# Designing a minibinder for a Nocardia HIT domain-containing protein

The target is a HIT domain-containing protein from Nocardia.

Target sequence: MSPVVHAGDLVLVTHRPADGEWARPGYLFVEPRRHVATLDLLDDAEMVAFARAVRSSMSVLRRVLEPAHVFTFVAGLSVAGVHLHQHIFTRPAGTARDVAWHDADFPGAPRIPASELDALCAELAAVWSADQ

Starting binder: HFFEVLQKKKKEILKIAKENLSKEDYSLFRFYFNVFIEDGIPHMDLSDEKKIALLNKAVADFKAYIKKGGEDLEEYIEGEIDSQEDLANALAAQ

The predicted pose of the binder on its target:
């Protein structure tokens, strides 16, 4: 299940779930609560809330994990069944220079026990709340 | 239930990919799988049964691609994204 980092009125921020016994820390999704497929379908209030959540997601990841970079993208899928979500993820400090920017799951990427993921997300949520 | 099936299928498909693809292609395949399958399918408004059908199709398609020689991974991925979207739309319309 995807742990929640922030639950706003219009947006939800979650962390990528654990993969078996392990989790790769520092990969968030920002999504609207309303089921829409693409970013251009958000109304003004939703767009503001969405953009603020993206900004906060990047900020809390930088402060808690101290990564080399924070990357973000939307894949742009327009499939009727797909719920819009923006990827926001970290490139860990010390990552080898030949690791592709998009390869968050590269073989040596830092990981934590799956049992520790909820505690990480609680820390991200606490930093999120303090920044408001 | 879906996430339990996903864990098993991910282990299987990544093993096949690692054994059959170059290092560079394996990295690209992991990106495709993580973004479009592992992250994408859970965000679809479909029942677990339908999400599992999409996952099984993705695995079957990749096995067929490897059996045919596994050439031009980028072209395969582009086609697979389109076909996954078509199937997801068809399942959502049911």
């Amino acid at each position: 299940m995807s742990p929640v980092v922030h639950a706003g009125d219009l947006v939800l921020v979650t962390h990528r779930p654990a993969d078996g016994e392990w989790a790769r820390p520092g990969y968030l999704f920002v999504e609207p609560r309303r089921h829409v497929a693409t970013l251009d379908l958000l109304d003004d209030a939703e767009m503001v809330a969405f953009a603020r959540a993206v900004r906060s997601s990047m900020s809390v990841l930088r402060r808690v994990l101290e990564p080399a970079h924070v990357f973000t993208f939307v894949a742009g899928l327009s499939v009727a069944g797909v719920h819009l979500h923006q990827h926001i993820f970290t490139r860990p400090a010390g990552t080898a220079r030949d690791v592709a920017w998009h390869d968050a799951d590269f073989p040596g990427a830092p990981r934590i026990p799956a049992s520790e993921l909820d505690a990480l997300c609680a820390e991200l949520a606490a930093v999120w709340s303090a920044d408001q | 239930h879906f996430f339990e099936v996903l864990q098993k299928k991910k282990k299987e498909i990544l093993k096949i990919a690692k054994e059959n693809l170059s290092k560079e292609d394996y990295s690209l395949f992991r990106f495709y799988f993580n973004v479009f399958i592992e992250d994408g399918i859970p965000h679809m408004d479909l029942s677990d049964e339908k999400k599992i059908a999409l996952l099984n199709k993705a695995v079957a398609d990749f096995k067929a691609y490897i059996k045919k020689g596994g050439e031009d991974l980028e072209e395969y991925i582009e086609g697979e994204i389109d076909s996954q979207e078509d199937l997801a739309n068809a399942l959502a319309a049911q």

All structures and binding effects described here are computed predictions, not measurements.

## 1. F31V, V35S and H43P

Problem: In binder helix 2, Phe31 rests against target Phe73 and His102, and Val35 against target Phe73 and His87. Binder His43 touches target Phe29 and His85 and hydrogen-bonds to Glu31 and the His83 backbone. What happens when all three are replaced?

Solution: Predicted binding is weaker, so the starting binder remains the parent sequence. The variant cannot be placed reliably on the target. Reduced nonpolar surface or helix distortion by proline could be responsible, but the effects cannot be separated.

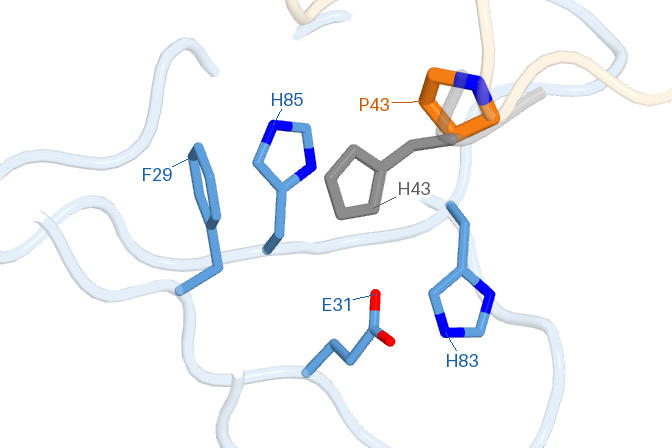
H43P, with the old binder side chain in gray, the new one in orange, and target Phe29, Glu31, His83 and His85 in blue. Here and below, any dashes link polar atoms that lie close in one sampled model; the text counts only contacts that most of the models share.

## 2. N89E

Problem: Asn89, in binder helix 4, hydrogen-bonds to the backbone of target Ala80. How does glutamate compare?

Solution: The substitution is predicted to be neutral and is not kept. Glu89 has no lasting target contact, suggesting that the hydrogen bond contributes little.

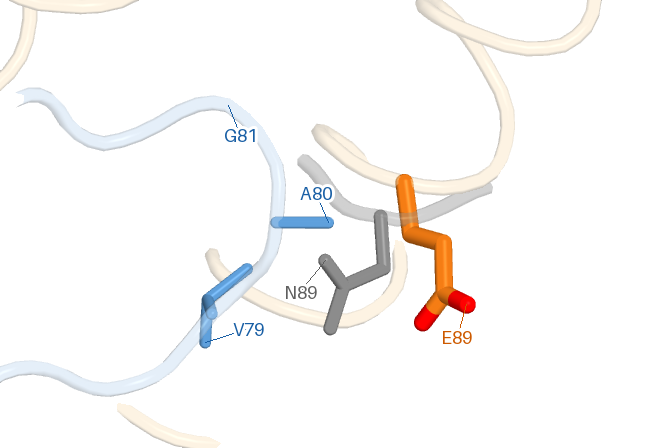
N89E beside target Val79, Ala80 and Gly81.

## 3. D45E

Problem: Binder loop residue Asp45 forms a backbone-to-backbone hydrogen bond with target Gly81. What does a longer acidic side chain do?

Solution: Computed binding holds about level, and the parent sequence stays. Glu45 keeps that bond, touches target His35 and Gly81, and hydrogen-bonds to His35. The cost of ordering a more flexible side chain may offset these additions.

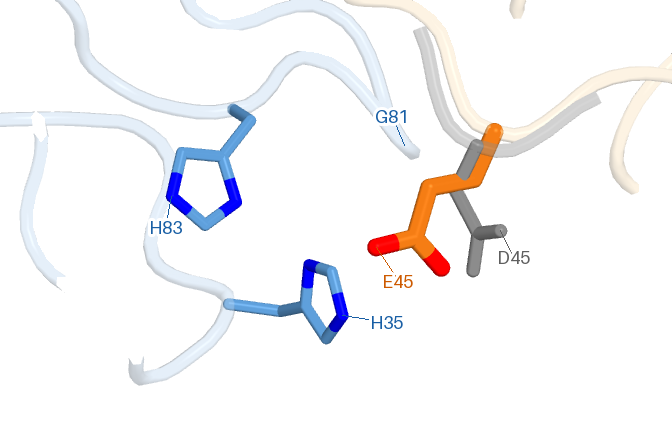
D45E with target His35, Gly81 and His83.

## 4. K11Q

Problem: Lys11, in binder helix 1, has no persistent partner on the target. Does removing its charge matter?

Solution: Predicted binding is essentially unchanged, and Lys11 stays. Glutamine does not engage the target either, which probably explains the tolerance.

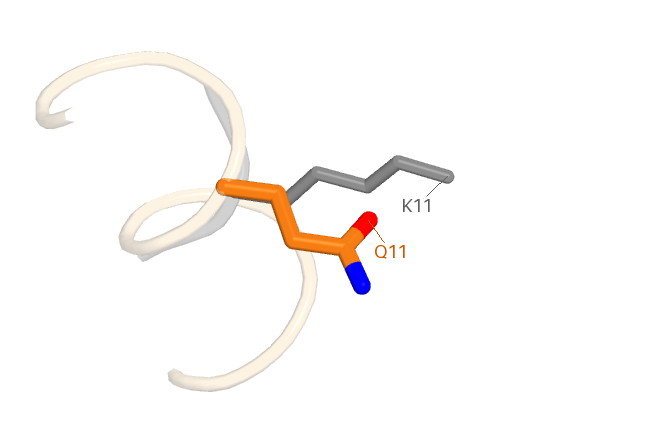
K11Q, with no target residue near enough to draw.

## 5. F31K

Problem: Binder Phe31 lies against the rings of target Phe73 and His102. How does lysine fare there?

Solution: Computed binding goes down, and the variant is dropped. No dependable bound arrangement emerges. Lysine presumably gives up ring packing while bringing a charge that is costly to bury.

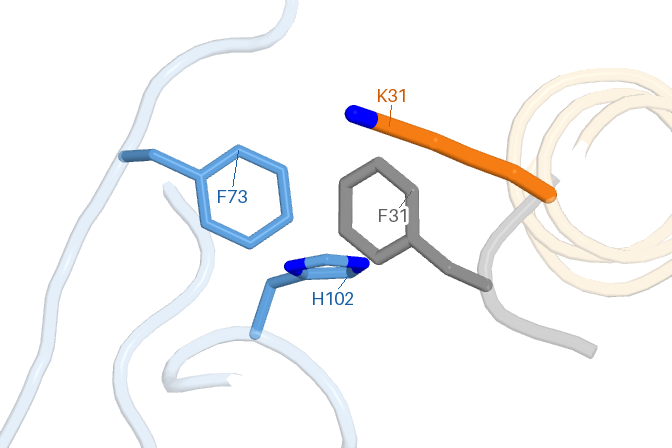
F31K beside target Phe73 and His102.

## 6. F31N

Problem: What if uncharged asparagine replaces binder Phe31 against target Phe73 and His102?

Solution: This substitution is predicted to be deleterious, so Phe31 remains. The binder's placement is again uncertain. Charge alone therefore seems an incomplete explanation, since both replacements remove a broad aromatic surface.

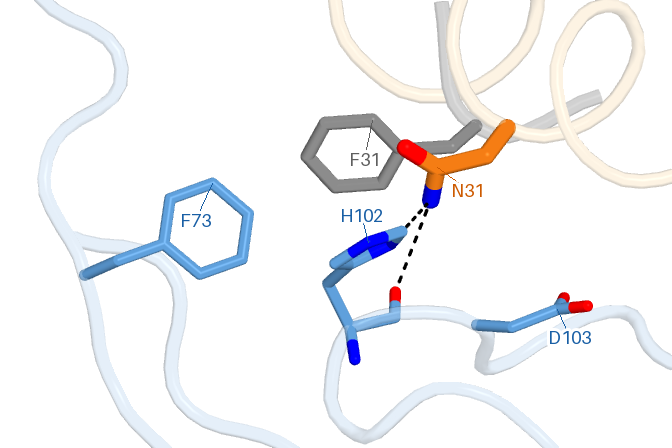
F31N with target Phe73, His102 and Asp103.

## 7. H43R

Problem: Binder His43, at the end of helix 2, contacts target Phe29 and His85 and hydrogen-bonds to Glu31 and the His83 backbone. What does arginine change?

Solution: Predicted binding is much stronger, and this variant becomes the parent sequence. Arg43 forms a salt bridge with target Glu31, lies along Phe29, Glu31, His83 and His85, and preserves the backbone bond. Arginine likely suits this site because it can run past the rings while presenting a positive charge to the acid.

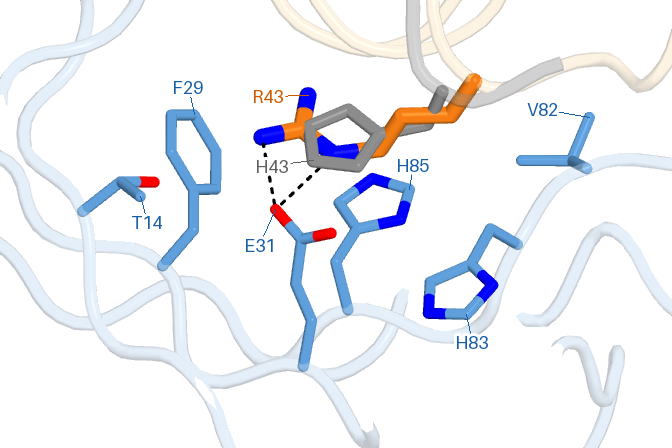
H43R among target Phe29, Glu31, His83 and His85.

## 8. G40D, D45E and G70K

Problem: Gly40, in binder helix 2, only grazes target Val82. In the binder's loops, Asp45 bonds to the backbone of target Gly81, while Gly70 has no regular contact. How do these substitutions act together?

Solution: Computed binding goes up, and all three enter the parent sequence. Asp40 rests against target Val82 and hydrogen-bonds to His85. Binder Glu45 touches target His35 but lacks the Gly81 bond, and binder Lys70 finds no stable partner. The contacts of Asp40 are a plausible source of the gain, although no variant isolates that substitution.

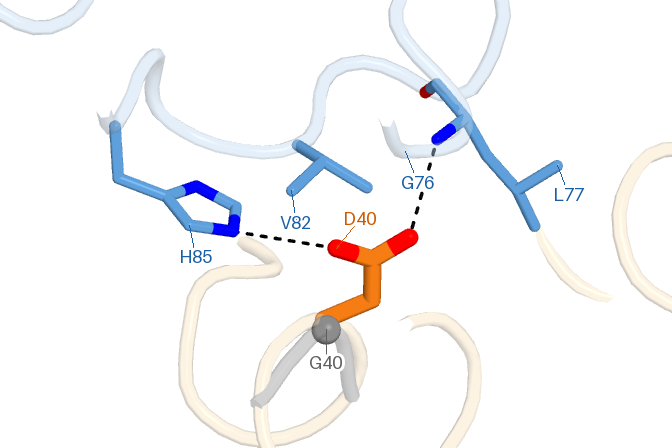
G40D with target Gly76, Leu77, Val82 and His85.

## 9. S47T

Problem: Binder loop residue Ser47 makes no sustained target contact. What is the effect of threonine's extra methyl group?

Solution: The change is predicted to be neutral and is not adopted. Thr47 is likewise unengaged. Binder Arg43 loses its packing against target Glu31 but keeps the salt bridge, apparently at little cost.

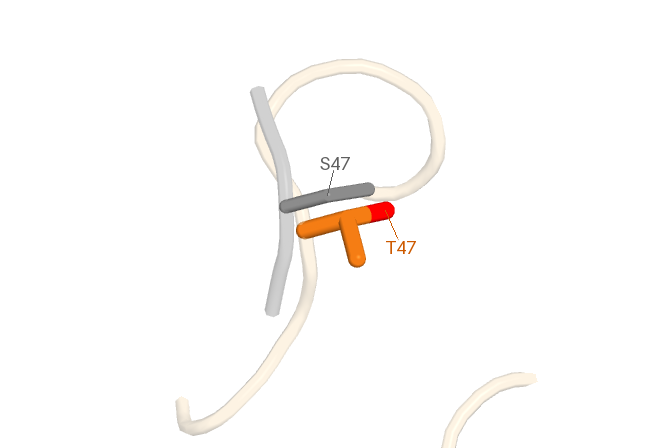
S47T, with no target residue within drawing range.

## 10. N34T

Problem: Asn34, in binder helix 2, leans on target Arg16. How does threonine perform?

Solution: There is little change in computed binding, so Asn34 stays. Thr34 only brushes target Arg16 and Asp105, suggesting that close packing here is dispensable.

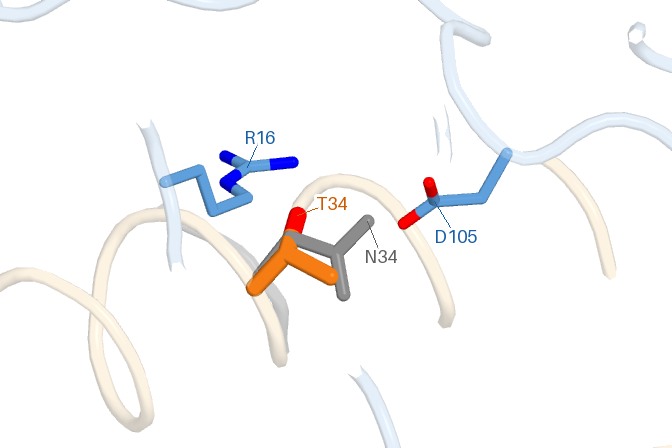
N34T near target Arg16 and Asp105.

## 11. N34T, D40F and E85L

Problem: Binder Asn34 touches target Arg16, and binder Asp40 contacts target Val82 and hydrogen-bonds to His85. Glu85, in binder helix 4, meets target Val79. What follows from making this set more hydrophobic?

Solution: Predicted binding is far weaker, and the variant is discarded. It yields no trustworthy model of the complex. Since N34T alone is neutral, suspicion falls on D40F, E85L or the combination.

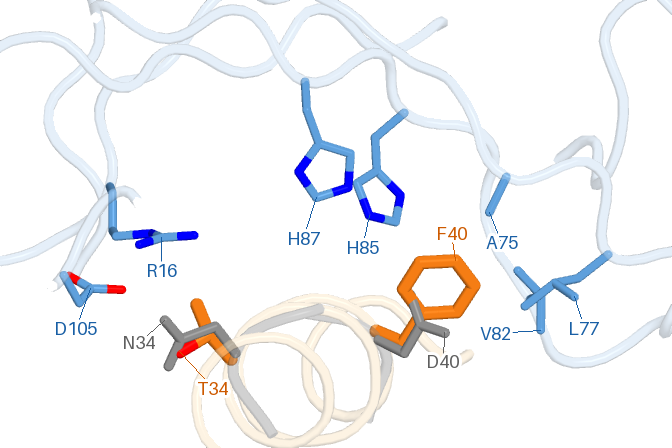
D40F and N34T with target residues including Arg16, Val82, His85 and Asp105.

## 12. R43I

Problem: Binder Arg43 pairs with target Glu31, lies against Phe29, His83 and His85, and bonds to the His83 backbone. What happens with isoleucine?

Solution: Computed binding goes down sharply, and Arg43 is retained. The variant has no well-defined position on the target. Short, branched and nonpolar, isoleucine cannot offer Glu31 histidine's hydrogen bond or arginine's salt bridge, which likely accounts for much of the loss.

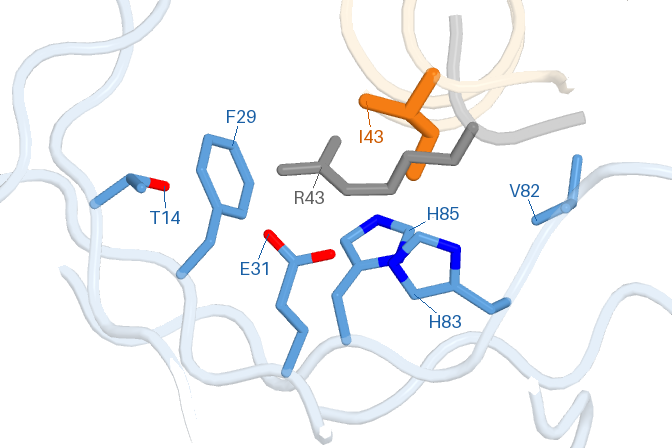
R43I among target Phe29, Glu31, His83 and His85.

## 13. Q84M

Problem: Gln84, in binder helix 4, has no consistent target contact. Does methionine make a difference?

Solution: The substitution is predicted to be beneficial and joins the parent sequence. Met84 has no consistent contact either. Elsewhere, binder Lys10 gains a salt bridge to target Asp105, binder Arg30 loses a hydrogen bond to that residue's backbone, and binder Arg43 loses packing against target Glu31. These mixed shifts do not clearly explain the gain.

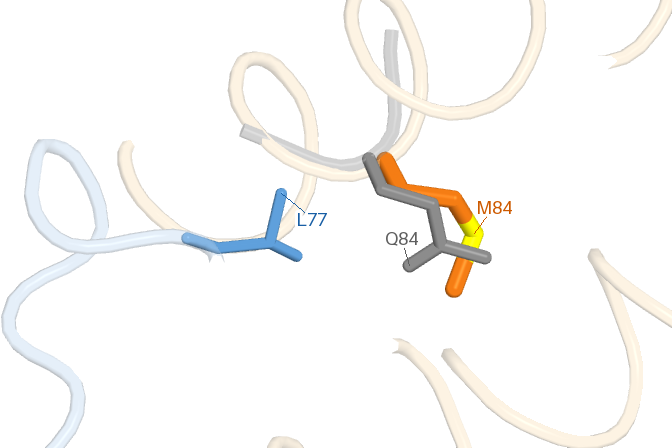
Q84M near target Leu77.

## 14. E85P

Problem: Binder Glu85 sits against target Val79. How does proline behave at this helix 4 position?

Solution: Predicted binding stays about the same, and Glu85 is kept. Pro85 touches target Val79 and Ala80, while binder Arg30 regains its bond to the backbone of target Asp105. The acidic group seems unnecessary here, and added contact may balance any helix strain.

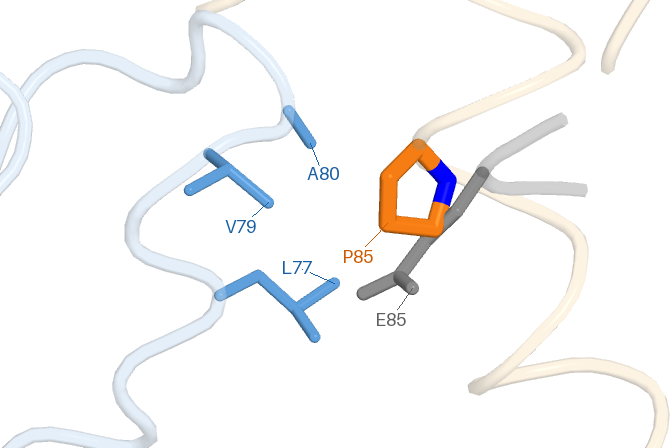
E85P with target Leu77, Val79 and Ala80.

## 15. F31L

Problem: Binder Phe31 still contacts target Phe73 and His102. How does leucine, hydrophobic but not aromatic, compare?

Solution: Leucine is predicted to be deleterious and is set aside. It reaches target His102 but no longer Phe73, while binder Arg30 gains contact with target Pro107. Together with the polar replacements, this suggests that the site prefers the size and flat shape of a ring, beyond hydrophobicity alone.

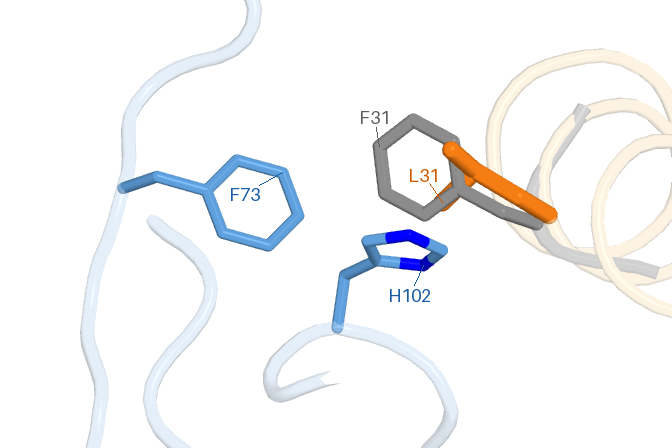
F31L beside target Phe73 and His102.

## 16. N34S, V35I and D40F

Problem: In binder helix 2, Asn34 now just skims target Arg16 and Asp105, Val35 meets target Phe73 and His87, and Asp40 touches target Val82 and hydrogen-bonds to His85. What does replacing all three do?

Solution: Computed binding goes down steeply, leaving the parent sequence unchanged. Ser34 keeps the glancing contacts, Ile35 retains only target Phe73, and Phe40 spreads across target Ala75, Leu77, Val82 and His85 without the hydrogen bond.

Binder Asp39 trades its salt bridge with target Arg16 for hydrogen bonds to His85 and His87 and packing against His85. Binder Lys10 loses its salt bridge to target Asp105, and binder Arg43 loses contact with target Phe29. Added bulk may displace these interactions. Both variants containing D40F fare very poorly, but neither tests it alone.

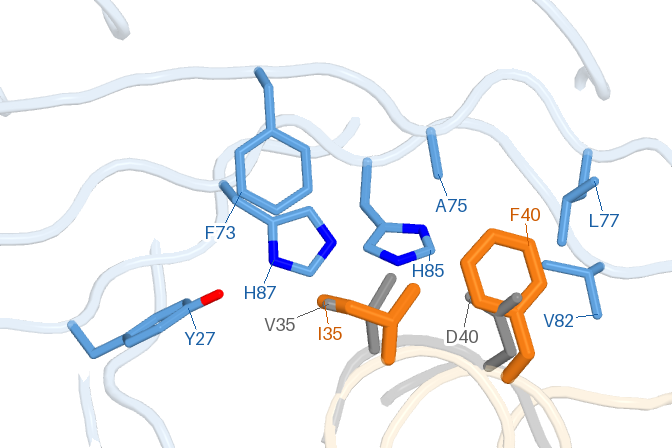
D40F and V35I with target residues including Phe73, Leu77, Val82, His85 and His87.

## What this target wants from a binder

The best design is variant 13, carrying G40D, H43R, D45E, G70K and Q84M. Its predicted binding is much stronger than that of the starting binder, and its interface is modelled with confidence.

Final binder: HFFEVLQKKKKEILKIAKENLSKEDYSLFRFYFNVFIEDDIPRMELSDEKKIALLNKAVADFKAYIKKGKEDLEEYIEGEIDSMEDLANALAAQ

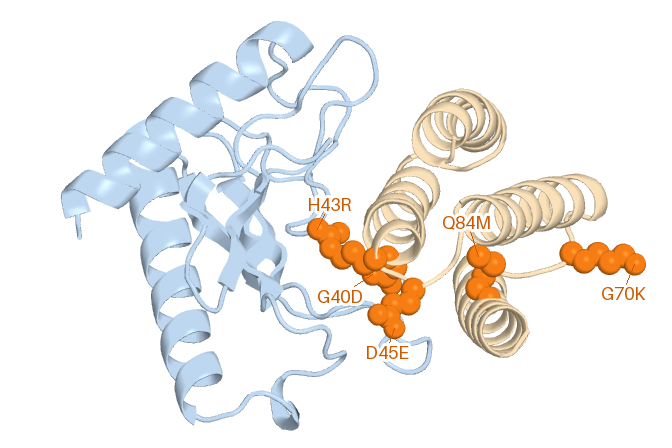
The final complex, with the target in pale blue, the binder in pale orange and side chains that differ from the start as orange spheres.

The predictions favor an interface built around binder helix 2. Position 43 prefers arginine, long and positive, to pair with target Glu31 among Phe29, His83 and His85. Binder position 31 prefers phenylalanine's aromatic ring against target Phe73 and His102. Compact, nonpolar Val35 and small, polar Asp40 also appear to suit the binder's interface, although their support comes only from combined substitutions. Methionine is favored over glutamine at binder position 84, for unclear reasons.

Salt bridges surround this core in the model: binder Lys10 with target Asp19 and Asp105, Lys23 with target Asp98, Arg30 with target Asp103, and Asp39 with target Arg16. None is tested directly. Binder positions 11, 34, 45, 47, 85 and 89 tolerate the single substitutions tried.

The predictions disfavor polar or aliphatic replacements for binder Phe31, isoleucine at position 43, and the combinations that put proline at 43 or phenylalanine at 40. Extra contacts at one position do not ensure stronger predicted binding, particularly when established salt bridges are lost elsewhere.